Designing a nanobody against a subunit of DNA polymerase V

The target is the autoproteolytic subunit of DNA polymerase V from Alphaproteobacteria, part of an error-prone enzyme that copies past DNA damage. The sequence shown may be one domain of it.

Target sequence: MLDSISYIGPIHSGLALSLPLAPSKVHCGFPSAAEDWLEDKLDLNQKLIKSPSSTFLFRVEGESMTGVGINDGDLLIVDRSIMPKHGKVVVAMVGGDMTVKRLNLKSNPPQLDPANPHFKSITEEFTVWGVVTSSITEL

Starting nanobody: QVQLQESGGGLVQPGGSLRLSCAASGDISRILLTGWYRQSPGKQRELVATIDFEGNANHVYSVKGRFTISRENAKNAWYLQMNSLKPEDTGVYYCHALLAFGRNSWGQGTQVTVSS

Co-folded model of the target and the binder:
């Protein structure tokens, strides 16, 4: 079965949205009451998007990458400013089609590997389009 | 936008040696992996060897021990030292660069002929 992804679009800048982040578990007792109320804040765009002008969204259509937690219907955050390296999860083009796979630069020939044993590696010529930095699963 | 230029092919007797060179120019920062492929008469183009910028090389089984790929980062150049050449090594040799974010680059090819 073929596996694919759908291009959604570039990341758009918006207003900063800092949300409370629950404190981490503490391994020792607290030294003061002020630390009990300390509230970290997190803007998800700032956390997940390091280079907005080079970052794009895709939708996953298939199951070839479930072994790395990328499921059918997930959003992928894809950054074109990151140099692909062996072992990275990438969006690649094969014969005009886009797919998400693990980049294998150590095989002969270089290939694109699924993270699901029911799928085969792609040994045809490919072009790396961008590096996947995050996936988002809606439950 | 990466251009590759090969040199070093030719006619050689069995058991002889040749050294192929490939020089890259243009947007070389996008190069992920370099290699040499060859195409024998009547066959599809096949991989011979690859090397990354850290110097990690891979050679296909049929050339292990006889061919050595190497690179010279300062010159953006890669080499294929071919020793103990056999008639079955005859073909057109192409240097290749796998690029981030664009079509891969191929050289024009250089003929290697191994015959007595």
């Amino acid at each position: 079965m073929l596996d694919s992804i759908s291009y959604i679009g570039p990341i758009h800048s918006g207003l900063a949205l800092s949300l409370p982040l629950a404190p981490s578990k503490v391994h020792c007792g607290f030294p003061s009451a002020a630390e009990d109320w300390l509230e970290d804040k997190l803007d998800l765009n700032q956390k997940l998007i390091k280079s907005p002008s080079s970052t794009f969204l895709f939708r996953v259509e298939g199951e070839s990458m479930t072994g790395v937690g990328i499921n059918d219907g997930d959003l992928l955050i894809v950054d074109r400013s990151i140099m692909p390296k062996h072992g990275k999860v990438v969006v690649a083009m094969v014969g005009g089609d886009m797919t998400v796979k693990r980049l294998n630069l150590k095989s002969n020939p270089p290939q694109l590997d699924p993270a699901n044993p029911h799928f085969k590696s792609i040994t045809e010529e490919f072009t790396v389009w961008g590096v996947v930095t995050s996936s988002i699963t809606e439950l | 936008q990466v251009q590759l230029q090969e040199s070093g092919g030719g006619l050689v007797q069995p058991g002889g040696s040749l050294r192929l060179s490939c020089a890259a120019s243009g947007d070389i920062s996008r190069i992920l992996l370099t290699g040499w492929y060859r195409q024998s008469p009547g066959k599809q183009r096949e991989l011979v060897a690859t090397i990354d910028f850290e110097g990690n090389a891979n050679h296909v089984y049929s050339v292990k021990g006889r061919f050595t790929i190497s690179r010279e980062n300062a010159k953006n150049a890669w080499y294929l030292q071919m020793n103990s050449l056999k008639p079955e090594d005859t073909g057109v040799y192409y240097c290749h660069a796998l690029l981030a974010f664009g079509r891969n680059s191929w050289g024009q090819g250089t003929q290697v002929t191994v015959s007595s």

The site combines the target's strand residues Leu103 and Thr127 to Trp129 with loop residues Arg80, Met83 to Lys85, Leu105 to Pro110, Glu125 and Phe126. Numbering is sequential along each chain, with no antibody scheme. No binder described here has been made or assayed, so all structures and binding effects are computed.

Each trial alters the template, meaning the best design so far. Changes are always in the nanobody, whose three binding loops are CDR1, CDR2 and CDR3.

Problem 1. Ser29 in CDR1 grazes target Met83, and Ala100 in CDR3 rests on target Pro84. What does p.Ser29Asn + p.Ala100Gly do?

Solution. Predicted affinity falls sharply, and no reliable bound structure emerges. Glycine removes the methyl group that meets the proline and may loosen the loop, though either change could be responsible.

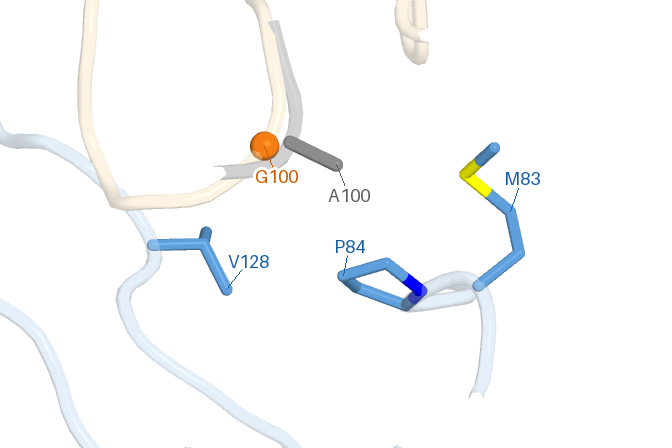
The change p.Ala100Gly is overlaid on the template's pose, with the old side chain gray, the new residue orange, and target Met83, Pro84 and Val128 blue. Each close-up shows one of several predicted models, with close polar atoms joined by dashes; the text counts only contacts that most of the models share.

Problem 2. Arg30 in CDR1 only brushes target Met83, while Asn104 in CDR3 hydrogen-bonds to the backbone of target Phe126. How does p.Arg30Phe + p.Asn104Arg fare?

Solution. Predicted binding is much weaker, and the nanobody's placement becomes uncertain. A long, charged arginine may not fit where asparagine approaches the target backbone, but its effect cannot be separated from that of the new phenylalanine.

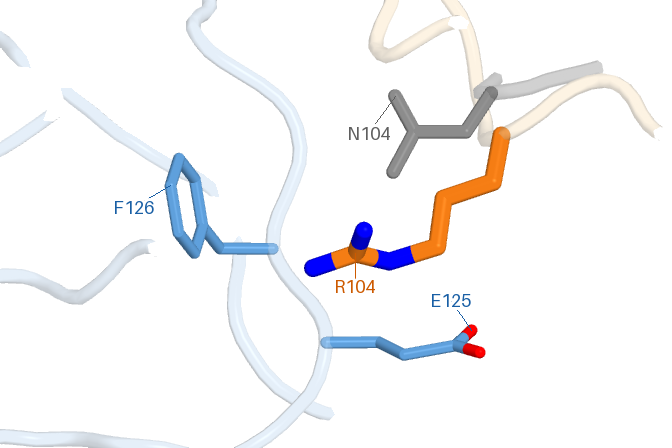
The change p.Asn104Arg is shown beside target Glu125 and Phe126.

Problem 3. Phe101 in CDR3 lies against target Arg80, Pro84, Trp129 and Gly130, and shares a backbone hydrogen bond with target Val128. What follows from p.Phe101Asn?

Solution. The change is predicted to diminish binding greatly, leaving no dependable pose. Asparagine offers the same backbone groups, so the likely loss is the ring's broad packing surface, which a small polar amide cannot replace.

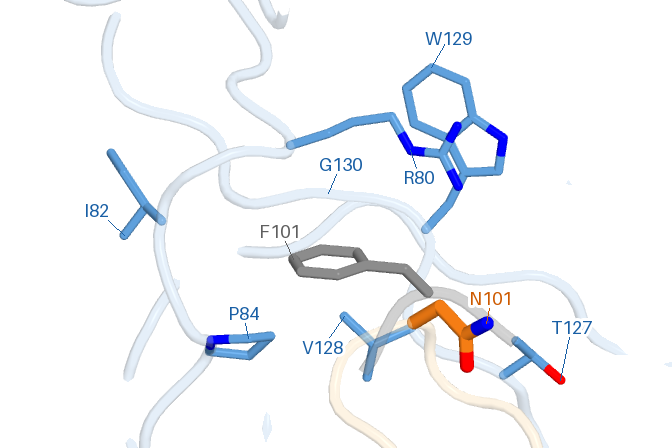
The change p.Phe101Asn is overlaid on the template's pose near target Arg80, Pro84, Val128 and Trp129.

Problem 4. Leu98 in CDR3 sits against target Phe126. What happens with p.Leu98Phe?

Solution. By the model, this variant is far less likely to bind, and its position on the target is unresolved. Both side chains are hydrophobic, so shape may be the issue: a rigid ring may fit poorly among the template's present neighbours.

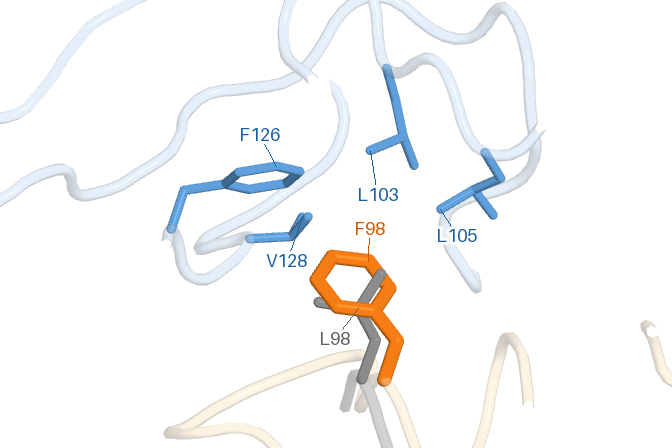
The change p.Leu98Phe appears with target Leu103, Leu105, Phe126 and Val128.

Problem 5. Leu33 in CDR1 contacts target Leu105 and Pro110, and Asn104 bonds to the backbone of target Phe126. What is the effect of p.Leu33Gly + p.Asn104Glu?

Solution. Predicted affinity falls steeply, with no trustworthy complex to inspect. Glycine strips away a hydrophobic side chain, and glutamate may be repelled by target Glu125. Either or both could explain the result.

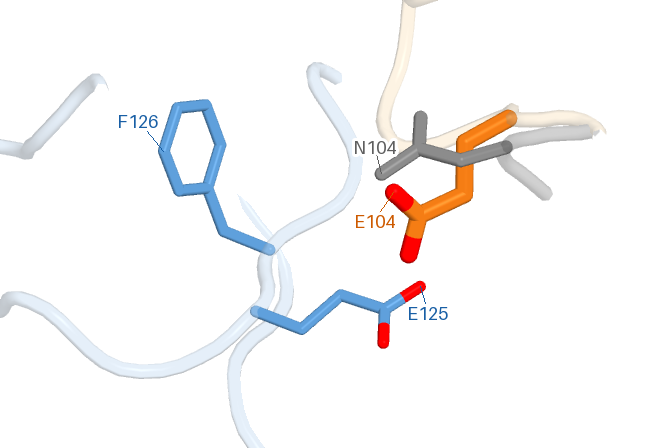
The change p.Asn104Glu is overlaid on the template's pose beside target Glu125 and Phe126.

Problem 6. Arg30 lightly touches target Met83, and Leu32 in CDR1 nestles against target Met83 and Pro84. How does p.Arg30Leu + p.Leu32Met compare with the template?

Solution. The pair is predicted to diminish binding severely, and no clear docking emerges. Methionine stays hydrophobic and the arginine makes little contact, so the contacts do not readily explain so large a loss.

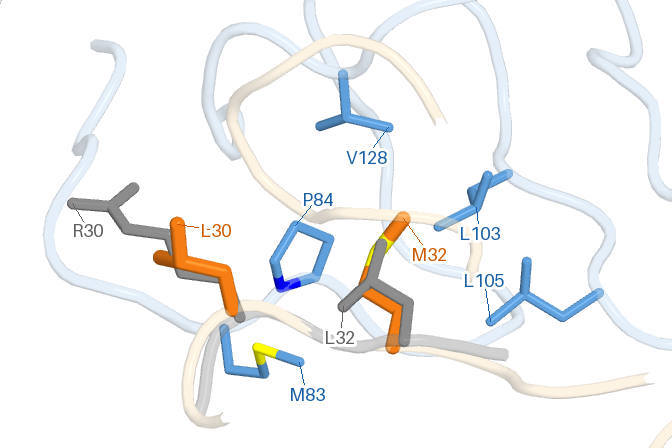
The changes p.Arg30Leu + p.Leu32Met are shown with target Met83, Pro84, Leu105 and Val128.

Problem 7. Leu32 still lies on target Met83 and Pro84. What does p.Leu32Arg do alone?

Solution. Predicted binding is far weaker, and the pose is uncertain. The likely cost is placing a charge against nonpolar side chains, which cannot compensate for the water it must shed.

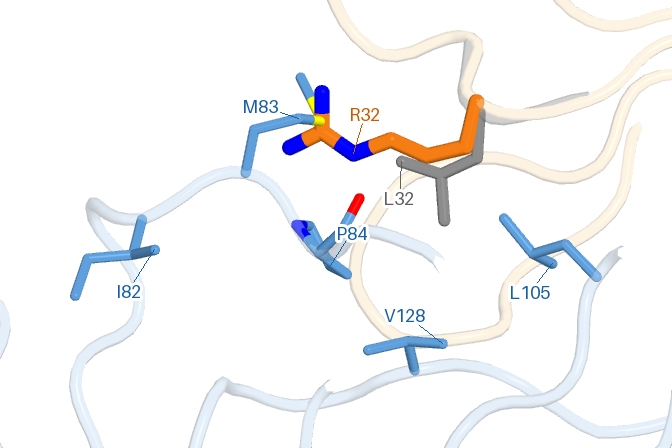
The change p.Leu32Arg is overlaid on the template's pose near target Met83, Pro84, Leu105 and Val128.

Problem 8. Leu32 meets target Met83 and Pro84, while Phe101 meets target Arg80, Pro84 and Val128 to Gly130. What comes of p.Leu32Tyr + p.Phe101Gln?

Solution. The model finds this variant much less likely to bind and cannot place it reliably. Trading the ring at position 101 for an amide echoes trial 3 and could suffice, so the result says little about tyrosine at 32.

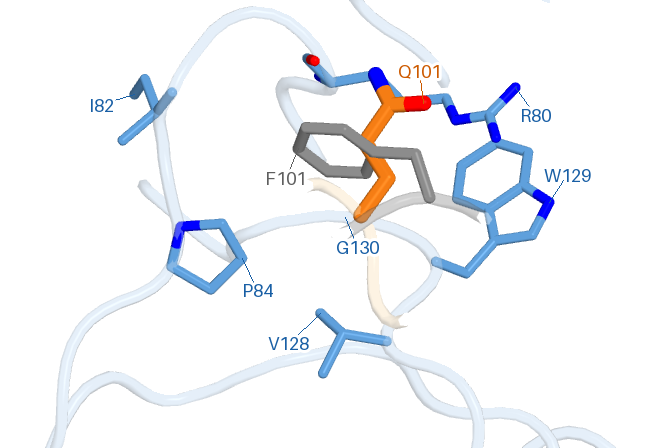
The change p.Phe101Gln is overlaid on the template's pose near target Arg80, Pro84, Val128 and Trp129.

Problem 9. Leu33 leans on target Leu105 and Pro110, and Leu98 on target Phe126. How does p.Leu33Thr + p.Leu98Tyr fare?

Solution. Predicted affinity is about the same, and the starting design remains the template. Thr33 scarcely reaches the leucine's former partners, but Tyr98 contacts target Pro110, Glu125 and Phe126. The nanobody's His96 and Asn104 also gain hydrogen bonds to target Glu125.

These gains may offset the lost packing. The contrast with trial 4 suggests that the smaller threonine makes room for a ring, or that tyrosine's hydroxyl suits this partly polar spot.

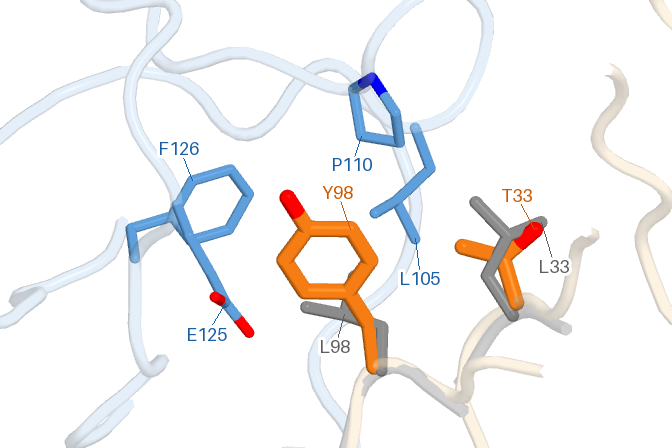
The changes p.Leu33Thr + p.Leu98Tyr appear with target Leu105, Pro110, Glu125 and Phe126.

Problem 10. Gly102 in CDR3 makes glancing contact with target Thr127 and Val128. What does p.Gly102Phe do?

Solution. Predicted affinity rises, and this variant becomes the template. Phe102 touches the same residues just as lightly, so contacts do not explain the gain. One possibility is that replacing a flexible glycine steadies the loop beside the target strand.

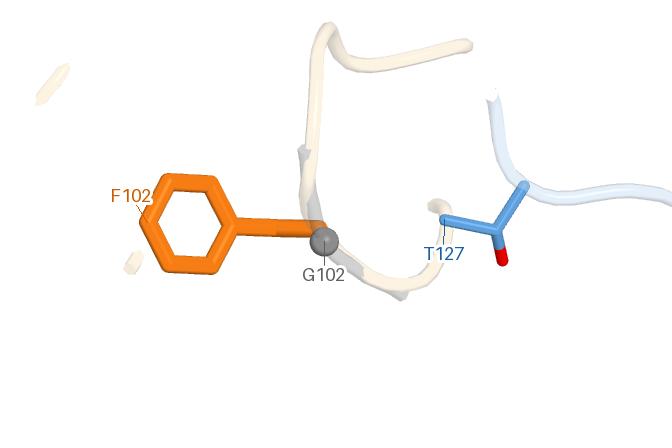
The change p.Gly102Phe is shown beside target Thr127.

Problem 11. Asn104 keeps its hydrogen bond to the backbone of target Phe126. What happens with p.Asn104Leu?

Solution. Predicted binding is much weaker, with no convincing bound arrangement. Leucine is similar in size, but its side chain cannot hydrogen-bond. It may cover polar target groups without offering them a partner.

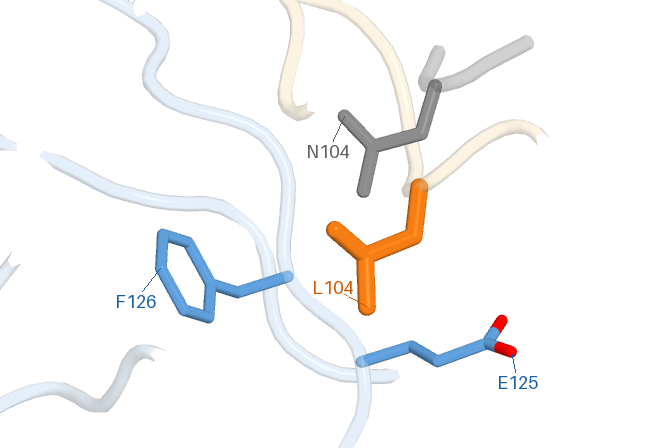
The change p.Asn104Leu appears next to target Glu125 and Phe126.

Problem 12. Leu32 rests on target Met83 and Pro84, and Asn104 bonds to the backbone of target Phe126. What is the effect of p.Leu32Phe + p.Asn104Gly?

Solution. The pair is predicted to boost binding, and both changes join Phe102 in the template. Phe32 keeps the old contacts and extends to target Leu105 and Val128, while Gly104 makes no consistent contact. In CDR2, Phe53 now meets target Met83 and Lys85, and Glu54 also reaches that lysine. Packing is lost between Leu47 and target Pro109, Leu98 and target Phe126, and Phe101 and target Pro84.

The larger ring plausibly fills the hydrophobic patch better, and glycine may let the interface shift without burying an unsuitable side chain. Neither change is tried alone, so the credit belongs to the pair.

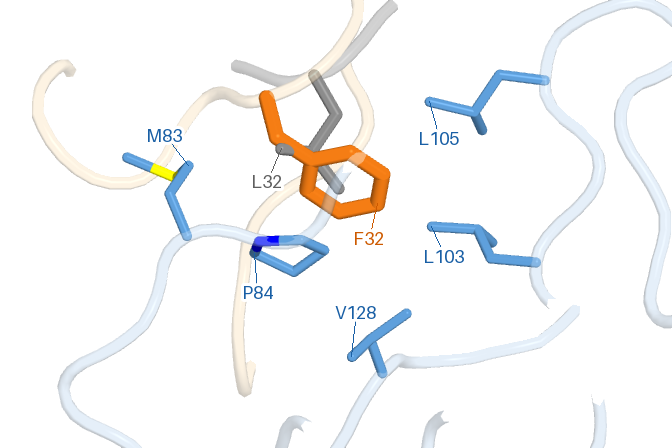
The change p.Leu32Phe is shown among target Met83, Pro84, Leu103, Leu105 and Val128.

Problem 13. Phe101 now lies against target Arg80 and Trp129 and retains its backbone bond to target Val128. Arg103 in CDR3 skims target Glu125 and Thr127. What follows from p.Phe101Trp + p.Arg103Pro?

Solution. Predicted binding is stronger, and both changes pass into the template. Trp101 keeps the bond to target Val128 and the packing against target Arg80, and adds a hydrogen bond to that arginine's backbone, though it no longer rests on target Trp129. Pro103 only brushes target Thr127, and Asn58 in CDR2 gains packing against target Lys106.

Tryptophan combines an aromatic surface with a hydrogen-bond donor, while proline restricts the backbone and may help preshape the loop. Either could contribute.

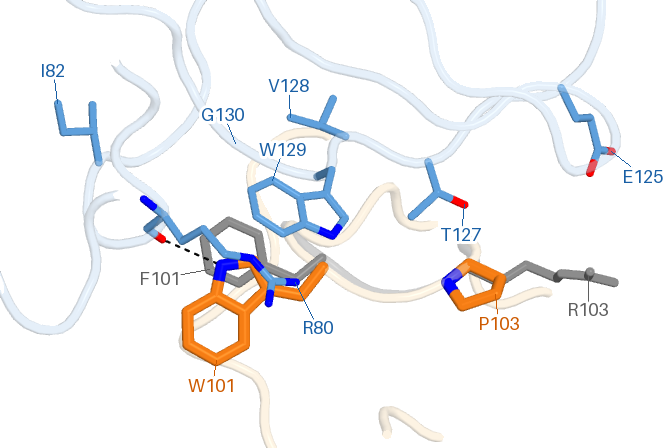
The changes p.Phe101Trp + p.Arg103Pro appear with target Arg80, Glu125, Thr127, Val128 and Trp129.

Problem 14. Phe32 covers target Met83, Pro84, Leu105 and Val128, and Pro103 grazes target Thr127. How does p.Phe32Glu + p.Pro103Asn fare?

Solution. Predicted affinity falls a long way, and the complex cannot be modelled with confidence. A charge on this hydrophobic patch is the likely problem, as with arginine in trial 7, although losing the proline may add to it.

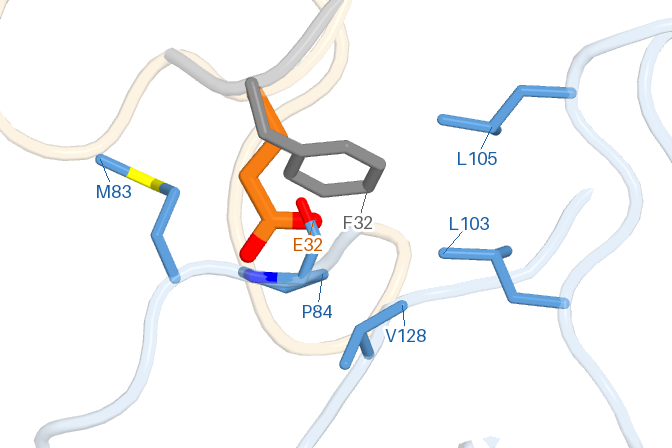
The change p.Phe32Glu is overlaid on the template's pose among target Met83, Pro84, Leu105 and Val128.

Problem 15. Phe53 contacts target Met83 and Lys85. Asn58 lies against target Lys106 and hydrogen-bonds to its backbone and to target Asn108. What does p.Phe53Asn + p.Asn58Leu do?

Solution. Predicted binding hardly moves, so the template stays. Asn53 only skims target Met83, and Leu58 keeps the packing against target Lys106 without the hydrogen bonds. Phe32 gains contact with target Leu103, while framework Val60 loses contact with target Asn108. These CDR2 interactions may add little net benefit, or the gains and losses may cancel.

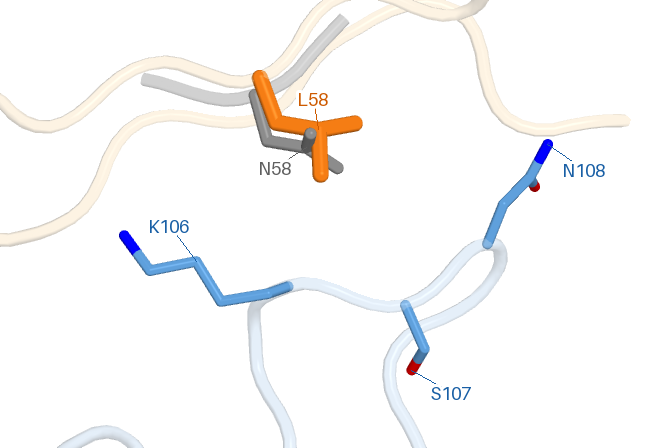
The change p.Asn58Leu is shown beside target Lys106, Ser107 and Asn108.

Problem 16. Phe102 has only a faint contact with target Thr127. What comes of p.Phe102Tyr?

Solution. By the model, the variant is about as likely to bind, and the template keeps phenylalanine. Tyr102 makes the same faint contact, while Phe32 loses its packing against target Met83. The added hydroxyl apparently finds no useful partner.

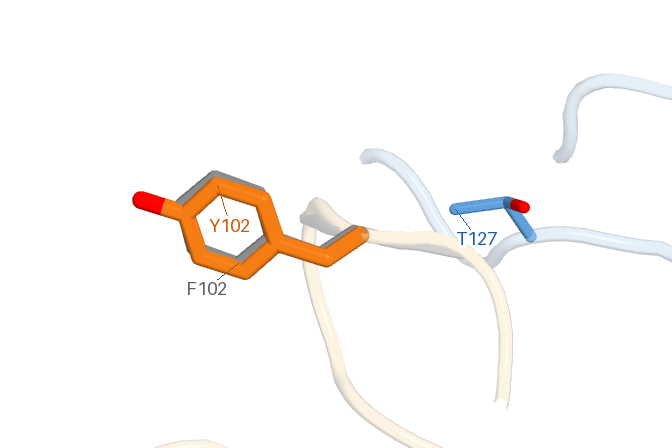
The change p.Phe102Tyr appears next to target Thr127.

Problem 17. Phe53 still sits against target Met83 and Lys85. What happens with p.Phe53Gln?

Solution. Predicted affinity is essentially unchanged, and the change is not kept. Gln53 just reaches target Met83, and Asn58 loses its packing against target Lys106. Together with trial 15, this suggests that the ring at 53 is dispensable despite its contacts.

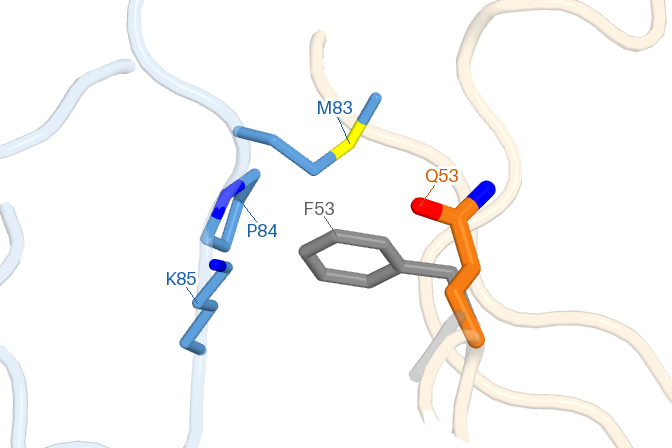
The change p.Phe53Gln is shown with target Met83, Pro84 and Lys85.

Problem 18. Leu33 presses against target Leu105 and Pro110. What is the effect of p.Leu33Asp?

Solution. The change is predicted to diminish binding greatly, and no dependable pose remains. Aspartate probably both loses hydrophobic packing and puts a charge on a nonpolar surface. The threonine tolerated in trial 9 is uncharged and comes with a possibly compensating tyrosine.

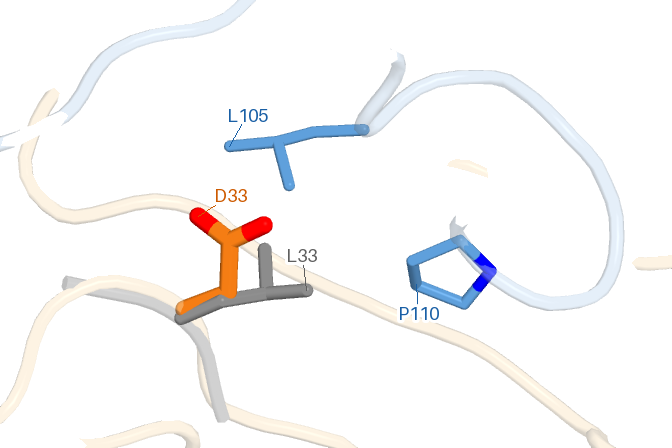
The change p.Leu33Asp is overlaid on the template's pose beside target Leu105 and Pro110.

The best design overall comes from trial 13 and carries p.Leu32Phe + p.Phe101Trp + p.Gly102Phe + p.Arg103Pro + p.Asn104Gly. Its predicted binding is far stronger than that of the starting nanobody, and its interface is modelled with confidence.

Final nanobody: QVQLQESGGGLVQPGGSLRLSCAASGDISRIFLTGWYRQSPGKQRELVATIDFEGNANHVYSVKGRFTISRENAKNAWYLQMNSLKPEDTGVYYCHALLAWFPGSWGQGTQVTVSS

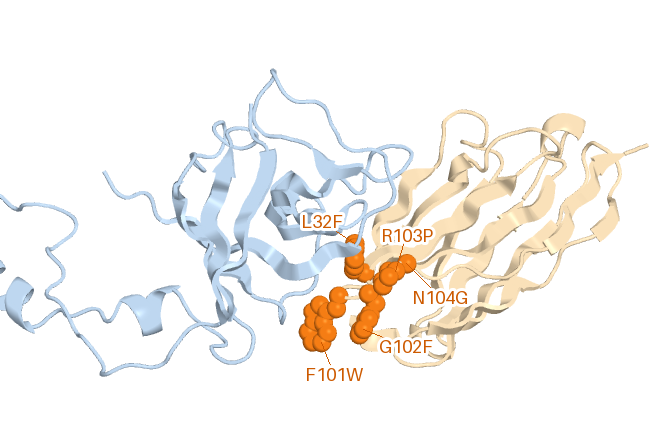
The whole final complex shows the target in pale blue and the nanobody in pale orange, with side chains that differ from the start as orange spheres.

For this target, the predictions favor an interface carried by nanobody positions 32, 33 and 101. They favor phenylalanine at 32, covering target Met83, Pro84, Leu105 and Val128, and leucine at 33, against target Leu105 and Pro110. At 101 they favor an aromatic residue whose backbone pairs with target Val128, and tryptophan there also bonds to the backbone of target Arg80.

In the rest of CDR3, they favor keeping Ala100 against target Pro84 and placing phenylalanine or tyrosine at 102. Pro103 and Gly104 are supported only as parts of paired changes. Around this core, Glu54 forms a salt bridge with target Lys85, and framework Leu47 and Val60 meet the target loop at Asn108, though no trial changes them. Positions 53 and 58 appear more forgiving.

The predictions argue against a charge at 32 or 33, an amide in place of the ring at 101, phenylalanine at 98 on its own, and leucine or, less certainly, a long charged side chain at 104.